The surface this nanobody covers on the ribonuclease VapC is mostly helical. It mixes leucines and aromatic rings with several arginines, and a loop adds an aspartate.

Target sequence: MIVVDGSAAALLFGDADRDSRVLSARRILREDLDWAVPEHWRIEVMSVVRGLSLAGTLSPERAARVVAWLGRVTVLTLPTVPALVRVCELRANLSAYDAAYVAVAESHGLTLVTADARISRSGAARCQIRVIS

Starting nanobody: EVQLVESGGGLVQPGGSLRLSCAASGFPISDSIVHWVRQAPGKGLEWIGRIKKDRSAKYAPSLKSLVTISRDNSKNTLYLQMNSLRAEDTATYYCVREDDDDIDFYELHWGQGTTVTVSS

Folding the sequences together gives this model.
């Protein structure tokens, strides 16, 4: 079981022609399909879809495929209320959104998979982090 | 079951040429988008290029003049021709099938890789 953040999930729908991490993300996330996420994960992926759509780098057809996938994908949703103290402790190093992924990974003894190397470089996390590169 | 097997790697001198093969089984190579990627020791993955169902190819800008991707449908095999090889081309080379009909999770099938060593 792994914790998957929004940046890692967003790579699944990227263009391999433009970003080789797309192929890496699909490989890494397929190795363990037992995913755990905080409550806001689907909305965070939709926020990425919105940003890519407004930038003209995601077609309406591909956005619709992402929506369909988010509605069907089975994940273990981890509650964030027990993590709030830890999220607050991390406020100097991480956004609350990023800190929530770290906090749920820490409390459940899980590896966090992310495309954002800044989470690992902050040095604040007490969980194992796998950065997609 | 879908399988991809790369071959043709080995030791080559700088300035030399090499053709890698990717033999596909369990699916028609003509019905898929297939990529070539490589990984140098201690480095991340580098995308080389891809070929579409209609045989149109796209390449990484830095490699465009040095590589060619082609397909032989009768042998169900993809090729990567590499020319003017340099020490920085030393890597493990993979072919990767992309299933564009999968809406559940973008499905990729990877070969085991073939190693190319360019020795000066």
């Amino acid at each position: 079981m792994i914790v998957v953040d929004g940046s890692a999930a967003a790579l699944l729908f990227g263009d391999a022609d433009r970003d080789s991490r797309v192929l890496s993300a699909r490989r890494i996330l397929r190795e363990d399909l037992d995913w755990a996420v905080p409550e806001h994960w689907r909305i965070e992926v939709m926020s990425v879809v919105r940003g890519l759509s407004l930038a003209g780098t995601l077609s309406p057809e591909r956005a619709a495929r992402v929506v369909a996938w988010l509605g069907r994908v089975t994940v273990l949703t981890l509650p964030t209320v027990p993590a709030l103290v830890r999220v607050c402790e991390l406020r100097a190093n991480l956004s609350a959104y990023d800190a929530a992924y770290v906090a749920v990974a820490e409390s459940h003894g899980l590896t966090l998979v992310t495309a954002d190397a800044r989470i690992s470089r902050s040095g604040a996390a007490r969980c194992q982090i796998r950065v997609i590169s | 079951e879908v399988q991809l097997v790369e071959s043709g790697g080995g030791l080559v001198q700088p300035g030399g040429s090499l053709r890698l093969s990717c033999a596909a089984s369990g699916f028609p190579i003509s019905d898929s988008i297939v990529h070539w990627v490589r990984q140098a020791p201690g480095k991340g993955l580098e995308w080389i290029g891809r070929i579409k169902k209609d045989r149109s190819a796209k390449y990484a800008p830095s490699l465009k003049s040095l590589v060619t991707i082609s397909r032989d449908n009768s042998k169900n095999t993809l090729y990567l021709q590499m020319n003017s090889l340099r020490a920085e081309d030393t890597a493990t080379y993979y072919c990767v099938r992309e299933d564009d009909d999968d809406i559940d999770f973008y499905e990729l099938h990877w070969g085991q890789g073939t190693t190319v060593t360019v020795s000066s």

Every structure and outcome here is a computed prediction, untested by experiment. Residues are numbered sequentially along each chain, without an antibody numbering scheme. Each step alters the working design, meaning the best one so far.

## Step 1: D100Q and F105I

Do D100Q and F105I, both in the binder's CDR3 loop, favour or disfavour binding?

Prediction: Together they disfavour it. Binder Phe105 rests against target Leu12 and Trp69, while binder Asp100 only grazes target Arg65. The variant cannot be placed reliably. Losing the aromatic ring may be the cause, but neither change is tested alone.

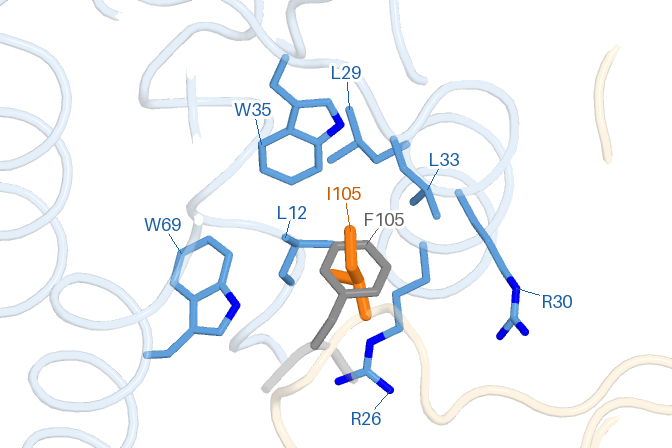
F105I is shown with target residues including Leu12 and Trp69, with the old side chain gray, the new one orange and the target blue. Only one of the repeated predictions is pictured each time, with dashes for its possible hydrogen bonds; the text goes by what most predictions agree on, which may be fewer bonds.

## Step 2: F105V and E107D

Does the nanobody gain or lose affinity with F105V and E107D?

Prediction: It loses affinity. These changes remove the ring that meets target Leu12 and Trp69 and shorten the acid that pairs with target Arg30. Either could matter, and no dependable bound structure emerges to tell us.

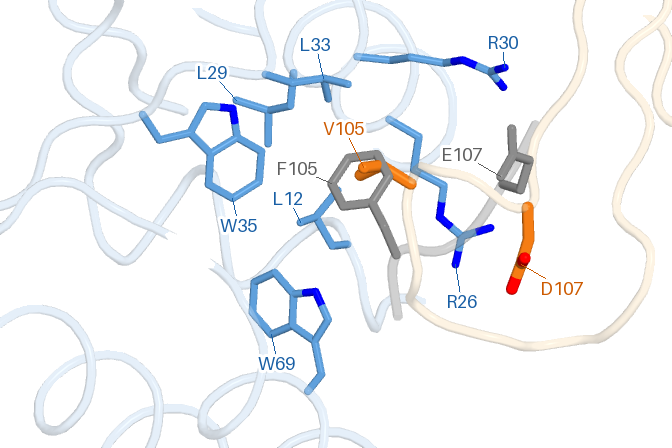
F105V and E107D appear with target residues including Leu12, Arg30 and Trp69.

## Step 3: L108T

Should we prioritize L108T, in CDR3, when choosing binders to make?

Prediction: Yes, expected binding rises. Leucine lies against target Leu23 and Arg26, whereas threonine keeps only Arg26. A smaller, more polar side chain may sit better beside that charged residue, though the contacts alone do not explain the gain. L108T enters the working design.

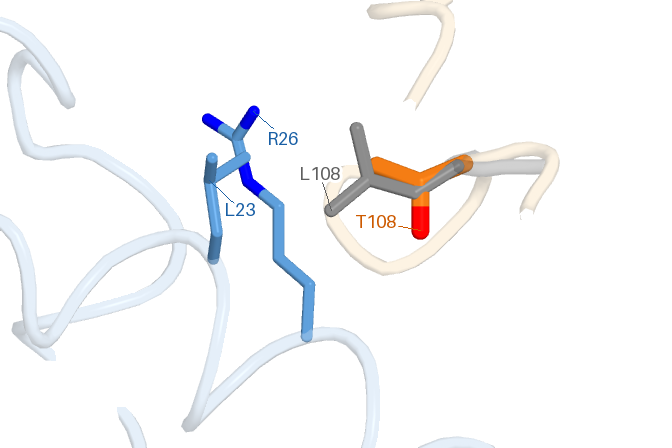
L108T is shown with target Leu23 and Arg26.

## Step 4: R50Y

Does R50Y, in CDR2, help or hinder binding?

Prediction: It does neither. The salt bridge to target Asp17 gives way to tyrosine packing on the same residue, and binder Trp47 picks up target Ala16. These effects may cancel, and the working design stays as it is.

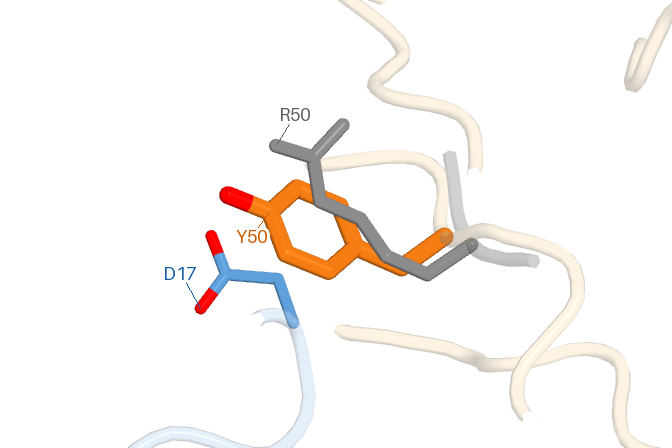
R50Y is shown with target Asp17.

## Step 5: D102S and T108V

Is affinity gained or lost with the CDR3 changes D102S and T108V?

Prediction: Neither; modelled affinity is about the same. Binder Asp102 brushes target Arg65, and serine makes a backbone hydrogen bond there. Binder Val108 stays against target Arg26 and adds a backbone hydrogen bond with target Arg30. Perhaps offsetting this, binder Ile103 and Phe105 lose their respective contacts with target Arg72 and Arg62. We keep neither change.

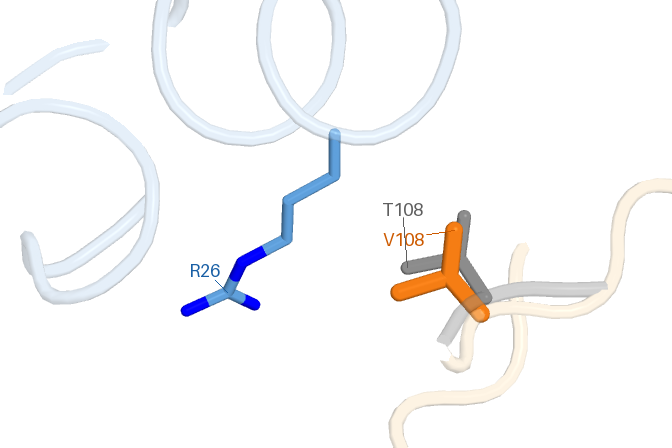
T108V appears beside target Arg26.

## Step 6: D101S

Does D101S deserve priority?

Prediction: Not particularly; computed binding is essentially unchanged. Neither aspartate nor serine at this CDR3 position touches the target consistently, which may explain the indifference, although binder Phe105 loses its packing on target Arg62. We leave the change behind.

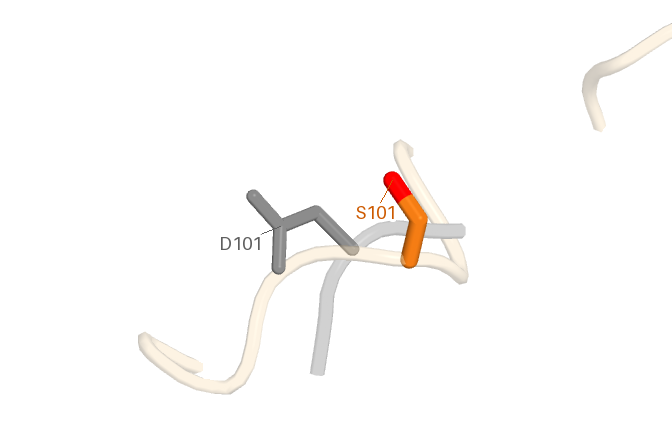
D101S is shown with no target residue close enough to draw.

## Step 7: F105Y

Is binding favoured or disfavoured by F105Y?

Prediction: Neither. In the working design, binder Phe105 nestles among target Leu12, Phe13, Arg62, Arg65, Val66 and Trp69. Tyrosine retains Leu12, Phe13 and a backbone hydrogen bond with target Arg26. Keeping a ring may matter more than its exact neighbours. Phenylalanine stays.

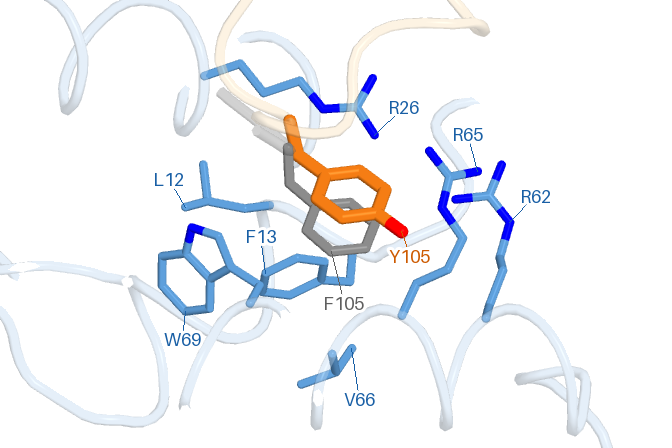
F105Y is shown among target residues including Leu12, Phe13, Arg26 and Trp69.

## Step 8: D104M

Does the D104M variant gain or lose affinity?

Prediction: It loses affinity. Binder Asp104, in CDR3, only skims target Trp69 and Arg72, yet the methionine variant has no convincing placement. Those light contacts explain little, though a negative charge may be useful near the target's arginines.

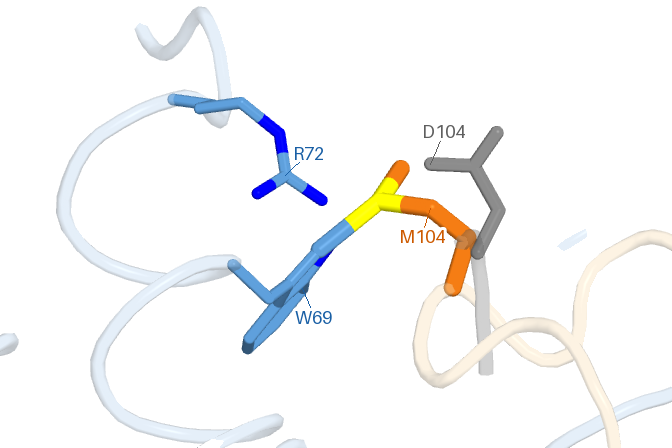
D104M appears with target Trp69 and Arg72.

## Step 9: V96Y

Should V96Y be high on our list to make?

Prediction: No, expected binding falls sharply. Binder Val96, at the base of CDR3, makes only glancing contact with target Leu23. With tyrosine the complex cannot be modelled confidently, perhaps because the ring crowds the interface or displaces the loop.

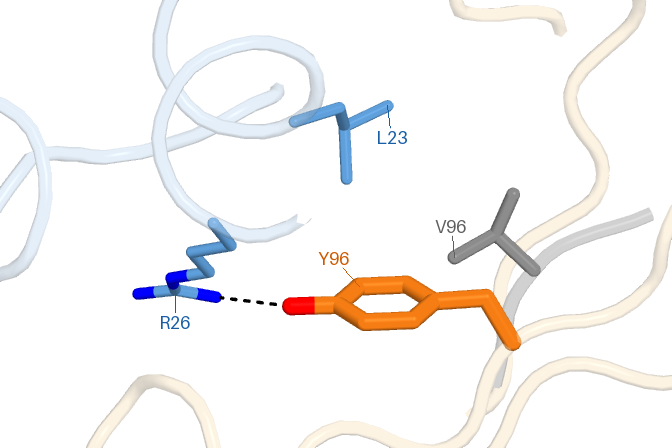
V96Y is shown with target Leu23 and Arg26.

## Step 10: Y106F

Does Y106F, in CDR3, favour or disfavour binding?

Prediction: It favours binding. In the working design, binder Tyr106 lies against target Leu33 and Trp35, while phenylalanine settles against target Leu12, Arg26 and Trp69. Its neighbour, binder Phe105, gives up contacts with those same residues. Without the hydroxyl, the ring plausibly fits this largely nonpolar patch better. Y106F joins L108T in the working design.

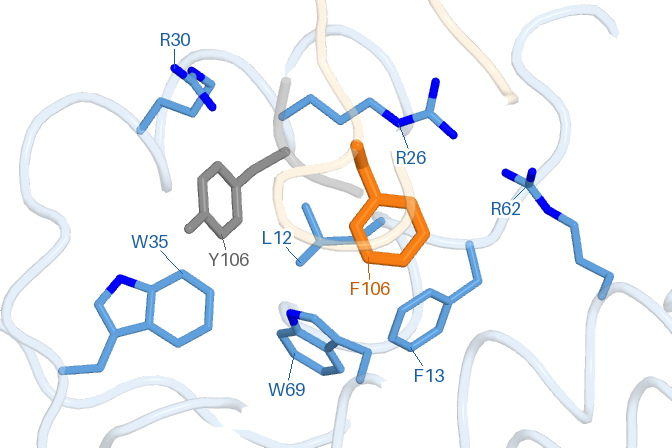
Y106F appears among target residues including Leu12, Arg26, Trp35 and Trp69.

## Step 11: E98W

What happens to affinity with E98W?

Prediction: It drops steeply. Binder Glu98, in CDR3, forms a salt bridge with target Arg26. Tryptophan removes the charge and adds bulk, either of which could explain why no reliable binding arrangement is found.

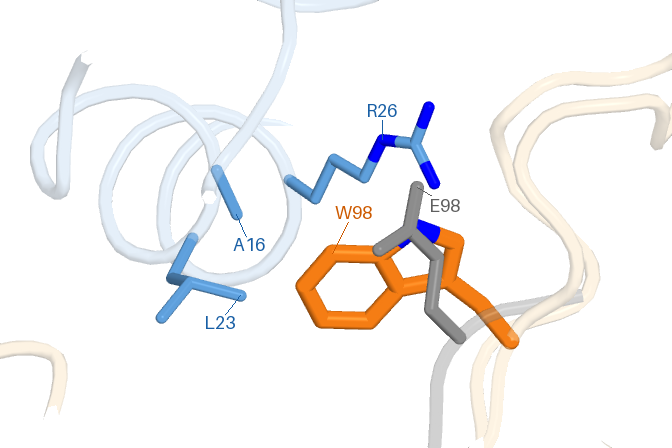
E98W is shown with target Ala16, Leu23 and Arg26.

## Step 12: D102S and T108V with Phe106

Should we prioritize D102S and T108V now that the binder carries Phe106?

Prediction: No, modelled binding falls. The changed residues keep their contacts, position 102 lightly with target Arg65 and position 108 with target Arg26. Elsewhere, binder Phe106 trades target Arg26 and Trp69 for a backbone hydrogen bond with Arg30, and binder Phe105 regains target Leu12 and Trp69. Binder Glu107 loses its salt bridge to target Arg30. A previously neutral pair thus seems to disturb the new arrangement of the loop.

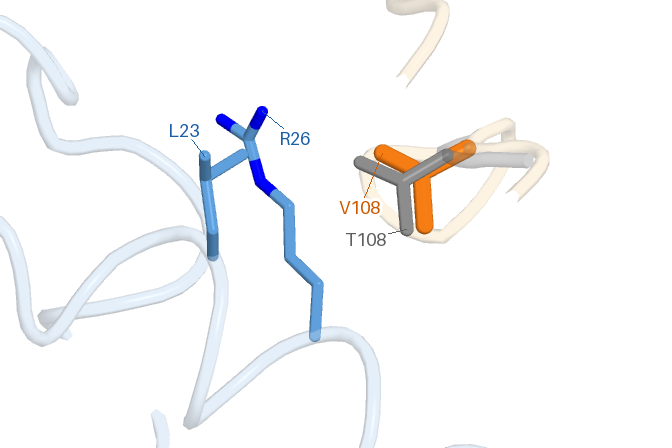
T108V is shown with target Leu23 and Arg26.

## Step 13: E98D and D101R

Do E98D and D101R together help or hinder binding?

Prediction: They hinder it. The shorter acid still pairs with target Arg26, while binder position 101 loses its faint contact with target Arg65. Binder Phe105 and Phe106 gain some contacts, but Phe106 again leaves target Arg26, and binder Glu107 loses its bridge to target Arg30. That shift may be the cost, though we cannot assign it to either change.

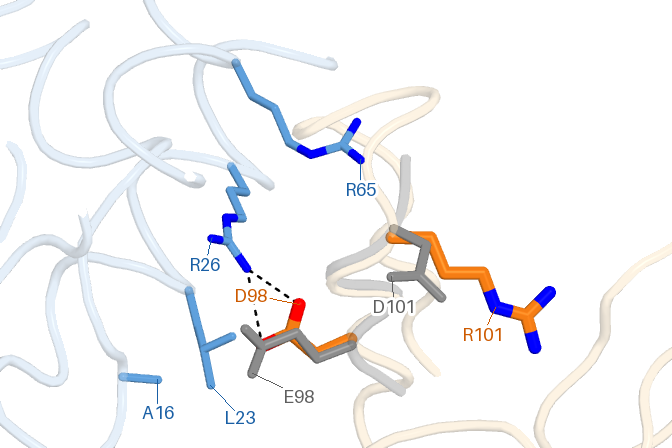
E98D and D101R appear with target residues including Arg26 and Arg65.

## Step 14: T108S

Does T108S raise or lower affinity?

Prediction: It lowers it. Threonine presses against target Arg26, whereas serine only grazes target Arg26 and Arg30. Threonine's methyl group probably supplies useful packing.

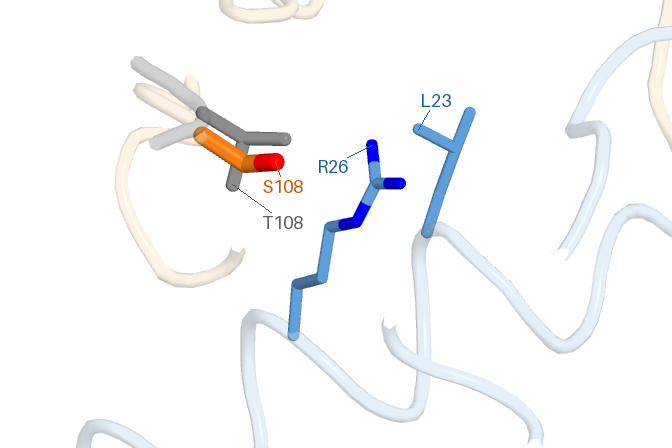
T108S is shown with target Leu23 and Arg26.

## Step 15: T108Y

Is T108Y worth prioritizing?

Prediction: No, computed binding is far weaker. Tyrosine keeps the packing on target Arg26, reaches target Leu23, and adds a hydrogen bond to Arg26 and a backbone one with target Arg30. However, binder Glu98 loses its salt bridge, and binder Phe106 loses target Arg26 and Trp69. The large ring appears to displace interactions worth more than those gained.

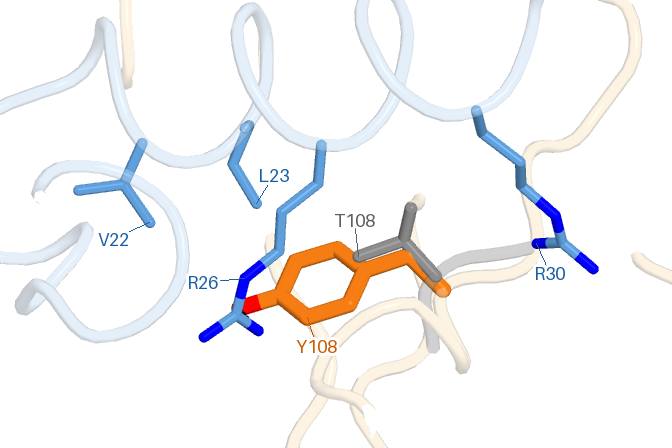
T108Y appears with target Val22, Leu23, Arg26 and Arg30.

## Step 16: R50Y and A57I

Do the CDR2 changes R50Y and A57I favour or disfavour binding?

Prediction: Together they favour it. Binder Tyr50 again replaces the salt bridge to target Asp17 with packing, and binder Trp47 gains target Ala16. Binder Leu45 recovers a backbone hydrogen bond with target Ser20. Binder position 57 has no consistent target contact before or after. R50Y alone is neutral in an earlier design and A57I is never tested alone, so the credit belongs to the pair. Both are kept.

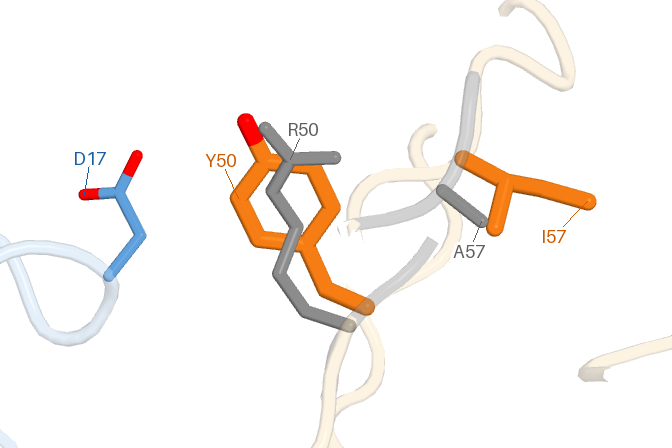
R50Y and A57I are shown with target Asp17.

## What this target wants

The best design carries R50Y, A57I, Y106F and L108T. It is predicted to bind far better than the starting nanobody, with moderate confidence in the modelled interface.

Final sequence: EVQLVESGGGLVQPGGSLRLSCAASGFPISDSIVHWVRQAPGKGLEWIGYIKKDRSIKYAPSLKSLVTISRDNSKNTLYLQMNSLRAEDTATYYCVREDDDDIDFFETHWGQGTTVTVSS

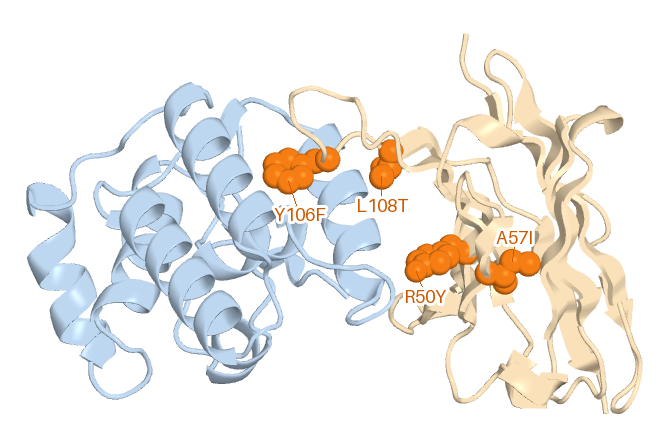
The final complex is shown with the target pale blue, the binder pale orange and the side chains that differ from the start as orange spheres.

The predictions favour aromatic rings at binder positions 105 and 106, which together cover target Leu12, Phe13 and Trp69. Phenylalanine is preferred at 106, while 105 tolerates tyrosine in the design where it is tried. Acids flank these rings, with binder Glu98 and Glu107 pairing with target Arg26 and Arg30 respectively. At binder position 108, threonine does better than smaller serine or larger leucine and tyrosine.

Outside CDR3, binder His35 and Trp110 cover target Leu23, and binder Trp47, Tyr50 and Lys58 gather around target Asp17. The predictions favour Tyr50 in combination with binder Ile57.

They disfavour bulky rings at binder positions 96, 98 and 108, methionine in place of Asp104, and the variants that swap Phe105 for a branched aliphatic residue. They also favour preserving the CDR3 salt bridges and ring packing over adding contacts at their expense.